# Side-chain changes in a minibinder against ATP synthase subunit delta

The target is the mitochondrial ATP synthase F(1) complex subunit delta from Acanthomorphata.

Target sequence: MMAARFLRRSAPMLRQARSYAEAVSGGPQMSFTFASPTQVFFQGASVKQVDVPTLTGAFGILPAHVPTLQVLRPGVVTVYSDEGVGAKYFVSSGSVTVNADSSVQLLAEEAVPLDQLDISVAKANLEKAQSEMAAAVDEMAKAAVQISIDANEAIVKALE

Starting minibinder sequence: SKLSPFEVIARLSDLVTELVESKKYKPLSKEEIEAAMDFIEENYEILKELYSEKFLERIYNLFKELQ

In silico complex, binder last:
Amino acid sequence: MMAARFLRRSAPMLRQARSYAEAVSGGPQMSFTFASPTQVFFQGASVKQVDVPTLTGAFGILPAHVPTLQVLRPGVVTVYSDEGVGAKYFVSSGSVTVNADSSVQLLAEEAVPLDQLDISVAKANLEKAQSEMAAAVDEMAKAAVQISIDANEAIVKALE
Amino acid sequence: SKLSPFEVIARLSDLVTELVESKKYKPLSKEEIEAAMDFIEENYEILKELYSEKFLERIYNLFKELQ
């Protein structure tokens, strides 16, 4: 392949790069919807990445991710709309669905912006839940208290 | 045609979004409310595999209260 033919490819690439690199919202994006029964945080918003807390660990969602359905554990959802620090939300539970068209829906049972939480309150709630665990004798009560422990630990870790 | 479990869960998320937005902008029509309630009823067995029954009842009752 001669250098002249490669230069021909370079010239069309430069024109295509300018036309495709048109800064409409920047690079690859996905359509993100995030709601609870009381609040919509995002509705069809163009975002670059969403990090979610799942039972198998932290899960990063990028554009063109394969279709998946994940159950959320108590923890922090981070939404990156641009290059800044992500918007952070605490979720108690829920699900996230990634569709083949790069749309993503997150439905939380309870969700709140992280900056509305108080680390002192979370630490107090954690201490209370640990005390309730020590007194629990019933496996159902232990499971419910463990959920509270996990949630408050996640809040404390996120706010530290 | 029939919706896959993925589509059922995604549709529920859209319905909850519409429910919350109706408080701020345009009320849902009677037909839209009934369709949402019917959707939850028709897909309940799929939905309860991922969501607590308490949560599903909460959503259902929120639509019912709009009637």

Every structure and binding effect described here is a computed prediction, not a measurement.

## Helix 3 and the early turns of helix 1

F55K, when placed in the starting design, shifts predicted binding unfavorably. F55, on the binder's third helix, rests against the target's P37, L107, A108 and E109, and with lysine there the binder cannot be placed with confidence. A flexible, charged chain is probably a poor substitute for a ring on this largely nonpolar patch. The start remains the running best.

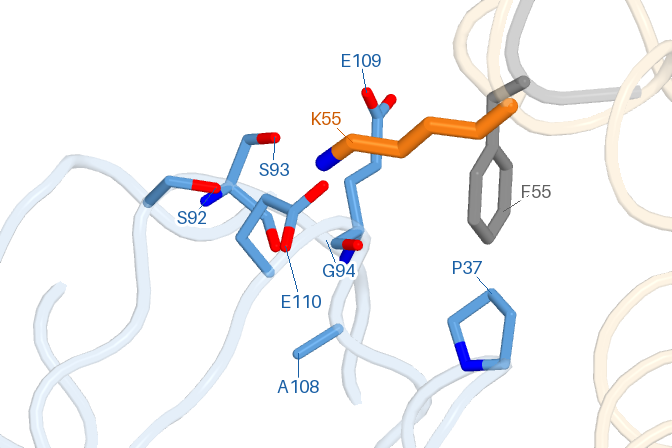
F55K laid onto the earlier design's pose, with the old side chain gray, the new one orange, and target residues including P37, A108 and E109 blue. In every panel, a dashed line is a polar contact in that particular model; the text follows the consensus of the predictions, so the two can differ.

In the I9H variant, the modelled interaction is greatly strengthened. Isoleucine at this helix 1 position reaches only the target's L69. Histidine also meets S95, V96 and T97, hydrogen bonding to T97 and the S95 backbone, while binder Y51 loses its bond to S95. The benefit may come from the new bonds or simply from removing a greasy group beside polar ones. This candidate becomes the running best.

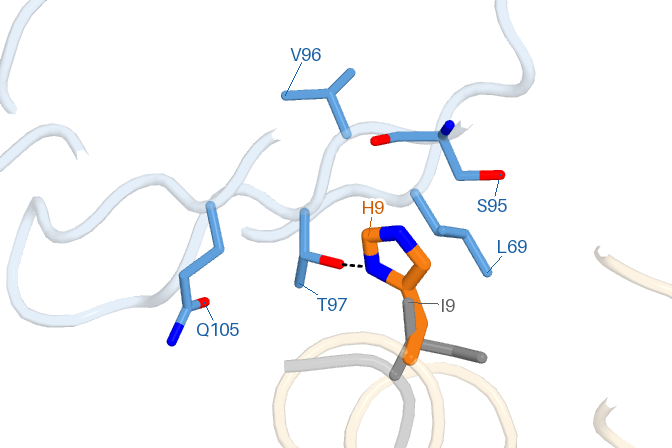
I9H with target residues L69, S95, V96, T97 and Q105.

Honestly, the H9Y mutant looks like a big step backward in the prediction, so histidine stays. Tyrosine touches only the target's L69, and although binder Y51 regains its bond to target S95, binder S52 loses its own to target E109. The larger ring apparently cannot settle where histidine does.

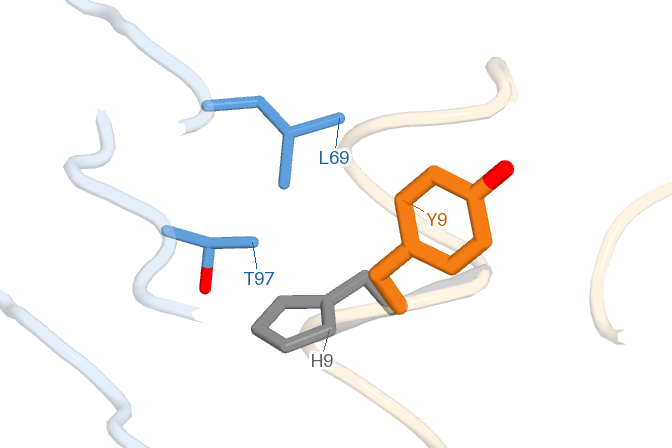
H9Y with target L69 and T97, the old binder laid onto the new pose.

Carrying A10K, the design is predicted to be a stronger binder than the running best, and takes its place. Alanine on helix 1 only grazes the target's T97, N99 and Q105, whereas lysine lies against Q105. Its length and charged tip plausibly suit this polar surface.

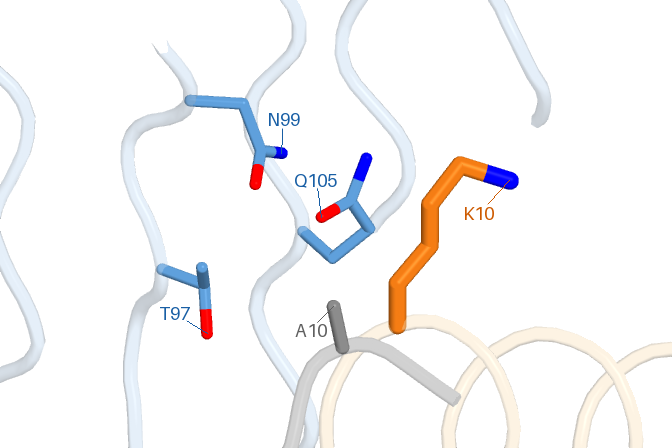
A10K with target residues T97, N99 and Q105.

The F6W substitution sharply reduces predicted affinity and is set aside. Near the start of helix 1, F6 contacts the target's P67, T68, L69 and T97. Tryptophan loses P67 but hydrogen bonds to the T68 backbone, and binder D14 gains a bond to target Q105. The extra bulk seems to cost more than those bonds return.

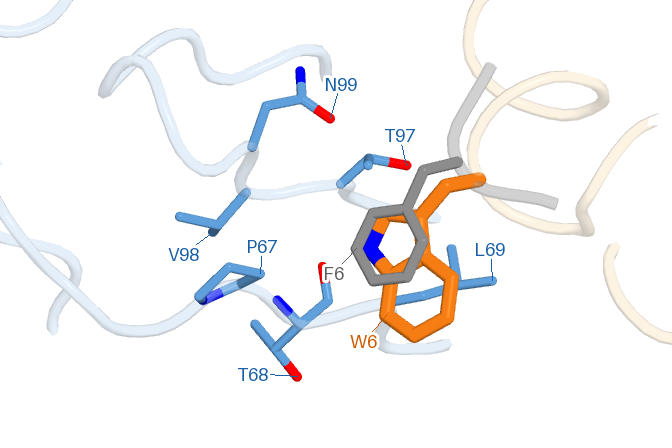
F6W with target residues including P67, T68, L69 and T97.

## The target's strands and the P37 loop

Placed in the running best, S13W shifts computed binding strongly for the worse. Serine, midway along helix 1, touches the target's Q105. Tryptophan adds T33, A35 and L107, but binder T17 comes away from target V40 and Q43. A large ring here may act as a wedge, lifting the next turn of the helix.

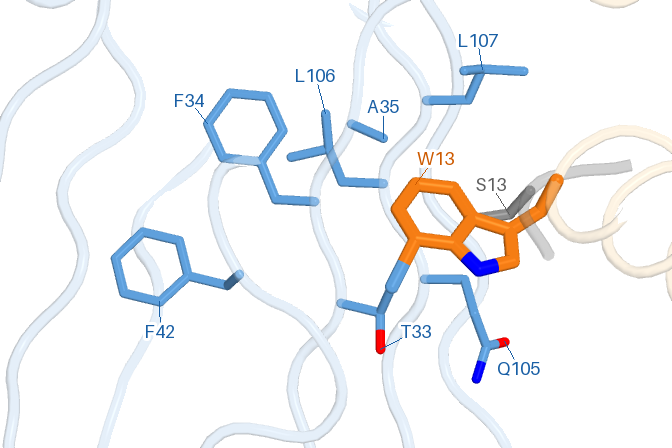
S13W with target residues including T33, A35, Q105 and L107.

In the F55E variant, the predicted interaction is severely weakened. Phenylalanine covers the target's P37, L107 and E109, while the glutamate candidate has no reliable bound arrangement. It would put a negative charge beside nonpolar residues and the like-charged E109, which is a likely source of trouble.

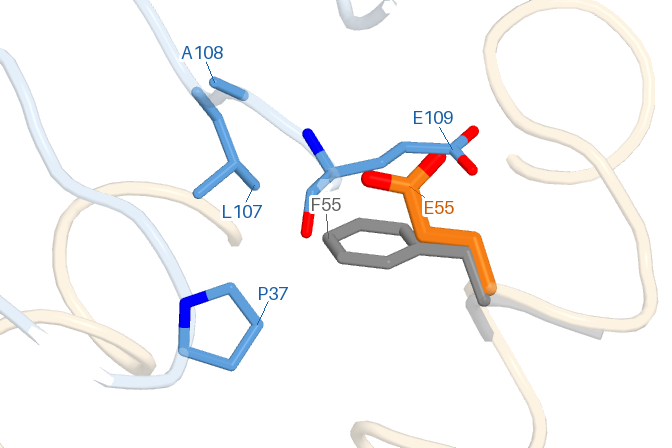
F55E laid onto the earlier design's pose, with target P37, L107, A108 and E109.

The V20A mutant looks, as modelled, like a major setback. Farther along helix 1, valine nestles against the target's P37, T38, Q39 and V40, a bend that alanine hardly reaches. Binder V16 picks up a contact with target P37, but that apparently cannot replace the lost packing.

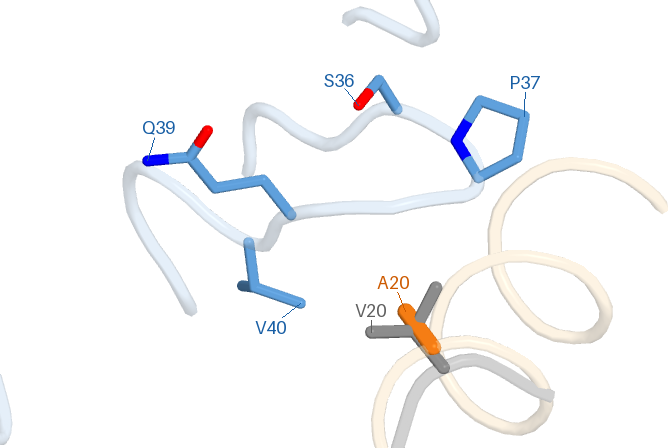
V20A with target S36, P37, Q39 and V40, the old binder laid onto the new pose.

With H9F, the binder is expected to be much weaker than the running best. Phenylalanine keeps the target's L69 but gives up S95, V96, T97 and Q105, including the hydrogen bond to T97. Binder S52 also loses its backbone bond to target E109. As with tyrosine, a bulky, hydrophobic ring seems ill suited here.

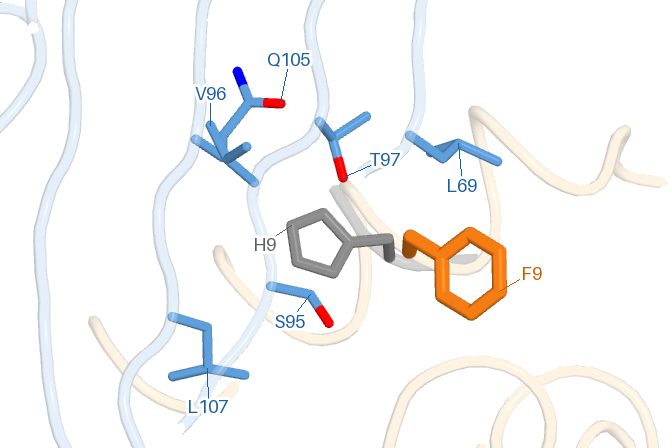
H9F with target residues including L69, S95, V96 and T97.

The F55H substitution greatly lowers computed affinity. Histidine keeps the target's L107 and E109 and adds A108, but loses P37. Elsewhere, binder H9 loses its contacts with target S95 and V96 and its bond to T97, while binder L50, Y51 and L62 make new contacts. A smaller, more polar ring may change how the whole binder sits.

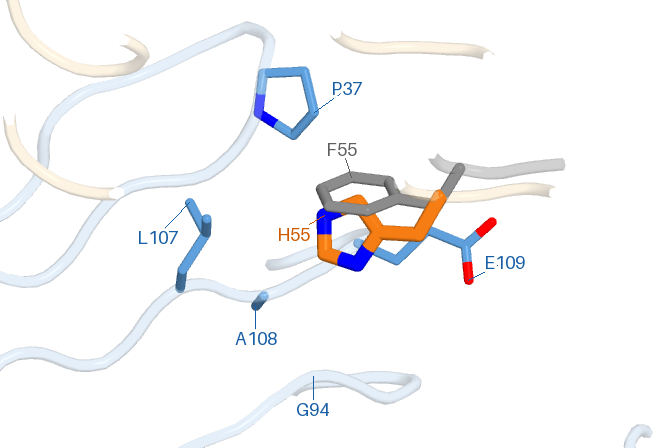
F55H with target residues including P37, L107, A108 and E109.

## Around the target's L69, V40 and L107

F6A, when placed in the running best, shifts predicted binding favorably and is carried forward with I9H and A10K. Phenylalanine lies across the target's P67, T68, L69 and T97, whereas alanine merely brushes L69 and T97. Lost contacts alone do not explain a gain, but the tryptophan result also suggests that bulk here hinders the fit.

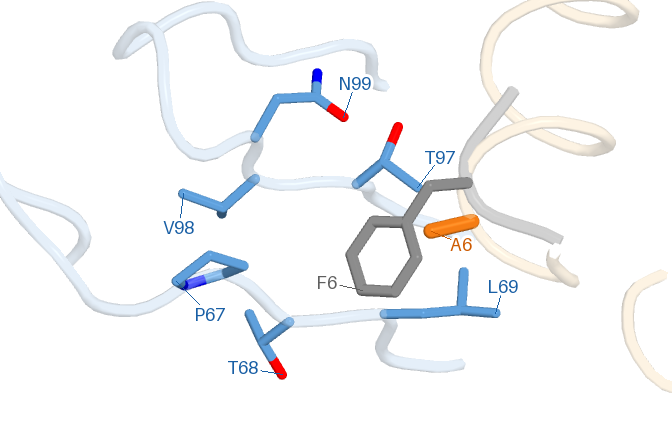
F6A with target residues including P67, T68, L69 and T97.

In the L50D variant, the computed interaction is far weaker. Leucine on helix 2 leans on the target's L69 and bonds to S95 through its own backbone, while aspartate touches V71 instead. Binder Y51, F55 and R58 gain contacts, but H9 lets go of target S95 and V96. Replacing a leucine-to-leucine contact with a charge probably unsettles this region.

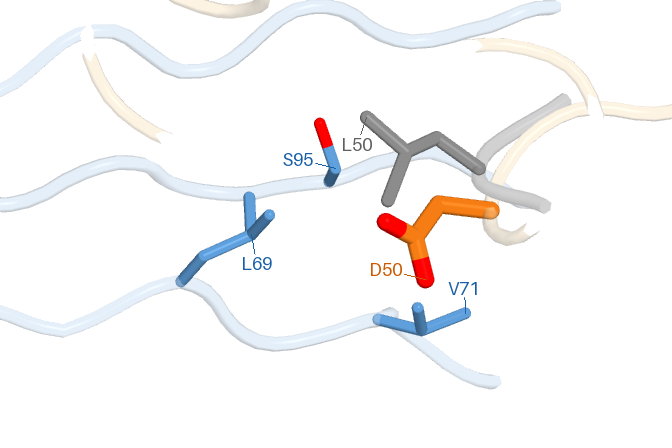
L50D with target residues L69, V71 and S95.

Frankly, the T17F mutant looks like a long step backward in predicted binding. Threonine on helix 1 meets the target's V40 and Q43, and phenylalanine keeps both and adds T33. These contacts do not account for the drop, though the ring may be too large or too nonpolar for the spot.

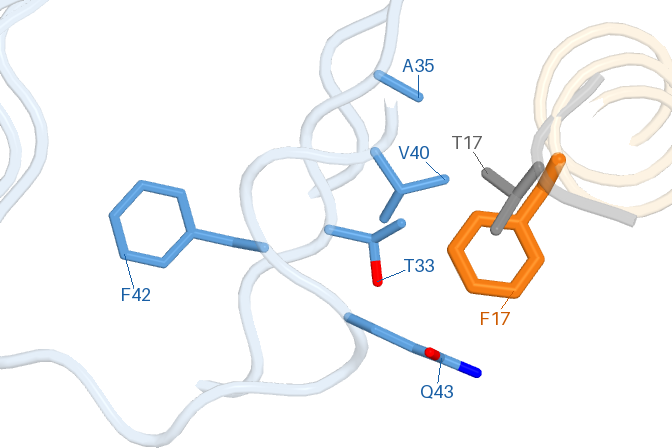
T17F with target residues including T33, V40 and Q43.

Carrying L12K, the binder is predicted to hold far more weakly than the running best. L12 on helix 1 pairs with the target's L107, and the lysine candidate yields no dependable complex. The likely problem is the cost of taking a charge out of water and into a hydrophobic contact.

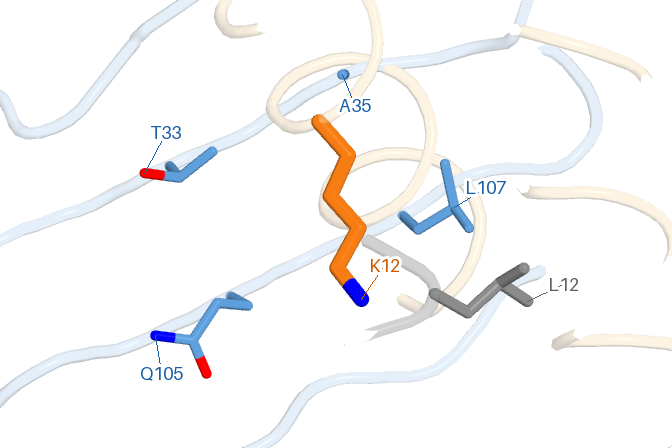
L12K laid onto the earlier design's pose, with target T33, A35, Q105 and L107.

## Beside the target's T97 and P37

The H9S substitution is roughly neutral for predicted affinity, and the running best keeps histidine. Serine only skims the target's L69, S95 and T97, without histidine's hydrogen bonds. Binder Y51 also loses its bonds to the target's S95 and L107 backbones and its contact with E109. The contacts leave this tie unexplained, but it suggests that avoiding hydrophobic bulk at position 9 matters more than histidine's particular bonds.

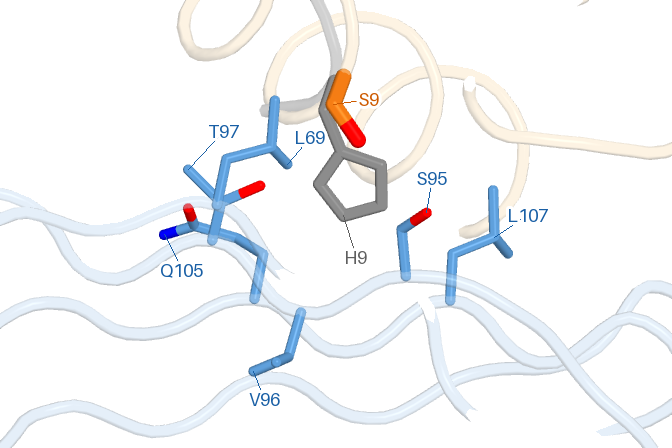
H9S with target residues including L69, S95, V96 and T97.

R58Q, when placed in the running best, leaves modelled binding about where it is and is not adopted. Arginine on helix 3 rests on the target's P37, which glutamine scarcely contacts. Neither that packing nor the positive charge appears to contribute much.

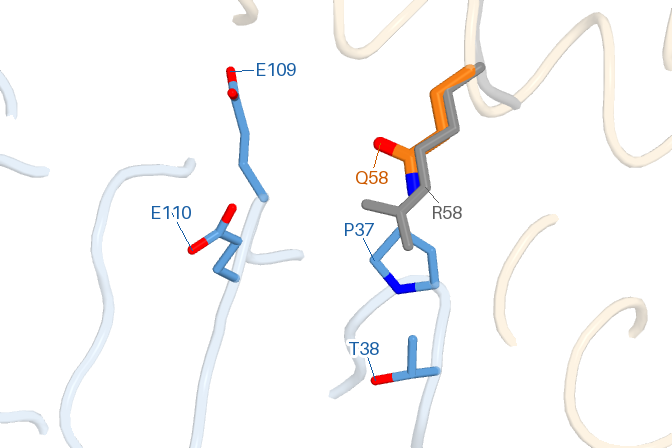
R58Q with target residues P37, T38, E109 and E110.

In the F55V variant, the predicted interaction is much weakened. Valine retains the target's E109 but falls short of P37 and L107. Binder Y51 loses its packing against target E109, binder S52 its backbone bond to that residue, and binder I59 its contact with target P37. Being hydrophobic is apparently not enough without the ring's reach.

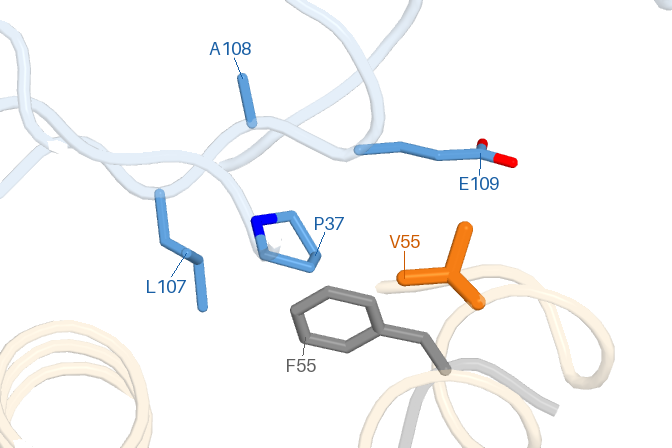
F55V with target residues P37, L107, A108 and E109.

Honestly, the A6S mutant looks like a wash in the prediction, so alanine stays. Both side chains sit at the fringe of the target's L69 and T97, and serine also just reaches T68. Small size seems to count for more than polarity here.

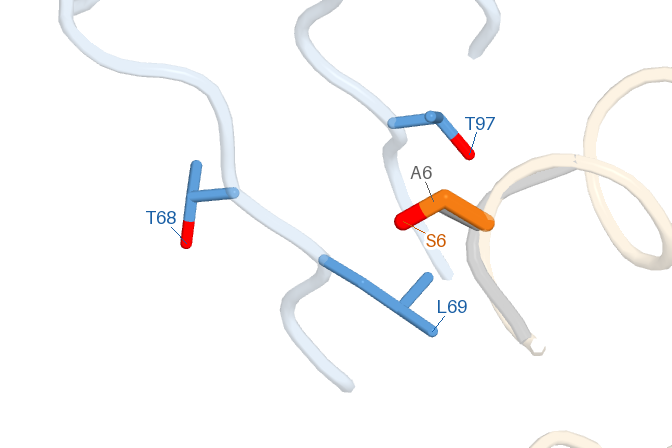
A6S with target residues T68, L69 and T97.

## The interface as a whole

The best design overall carries F6A, I9H and A10K. It is predicted to bind far better than the start, with a confidently modelled interface.

Its sequence is: SKLSPAEVHKRLSDLVTELVESKKYKPLSKEEIEAAMDFIEENYEILKELYSEKFLERIYNLFKELQ

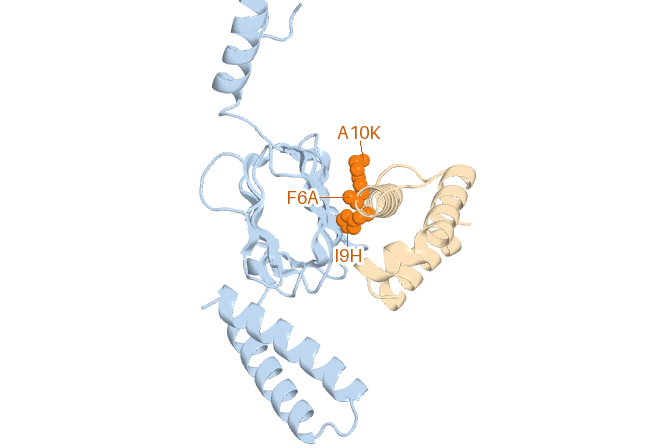
The whole final complex, with the target pale blue, the binder pale orange, and the side chains changed by F6A, I9H and A10K as orange spheres.

The predictions favor a binder anchored by well-fitted hydrophobic side chains: F55 over the target's P37 and L107, L12 against L107, V20 in the bend from P37 to V40, and L50 beside L69. Position 55 appears to need a large nonpolar ring, since lysine, glutamate, histidine and valine all fall short. Binder Y51 and S52 add hydrogen bonds to target S95, L107 and E109, though no candidate tests them directly.

Elsewhere on helix 1, the predictions favor small or polar residues: alanine or serine at position 6, histidine or serine at 9, lysine at 10 to reach target Q105, serine at 13 and threonine at 17. On helix 3, position 58 accepts arginine or glutamine. The changes they disfavor are charges at binder positions 12, 50 and 55, smaller side chains at 20 and 55, and bulky hydrophobic rings at 6, 9, 13 and 17, even where such a ring touches more of the target.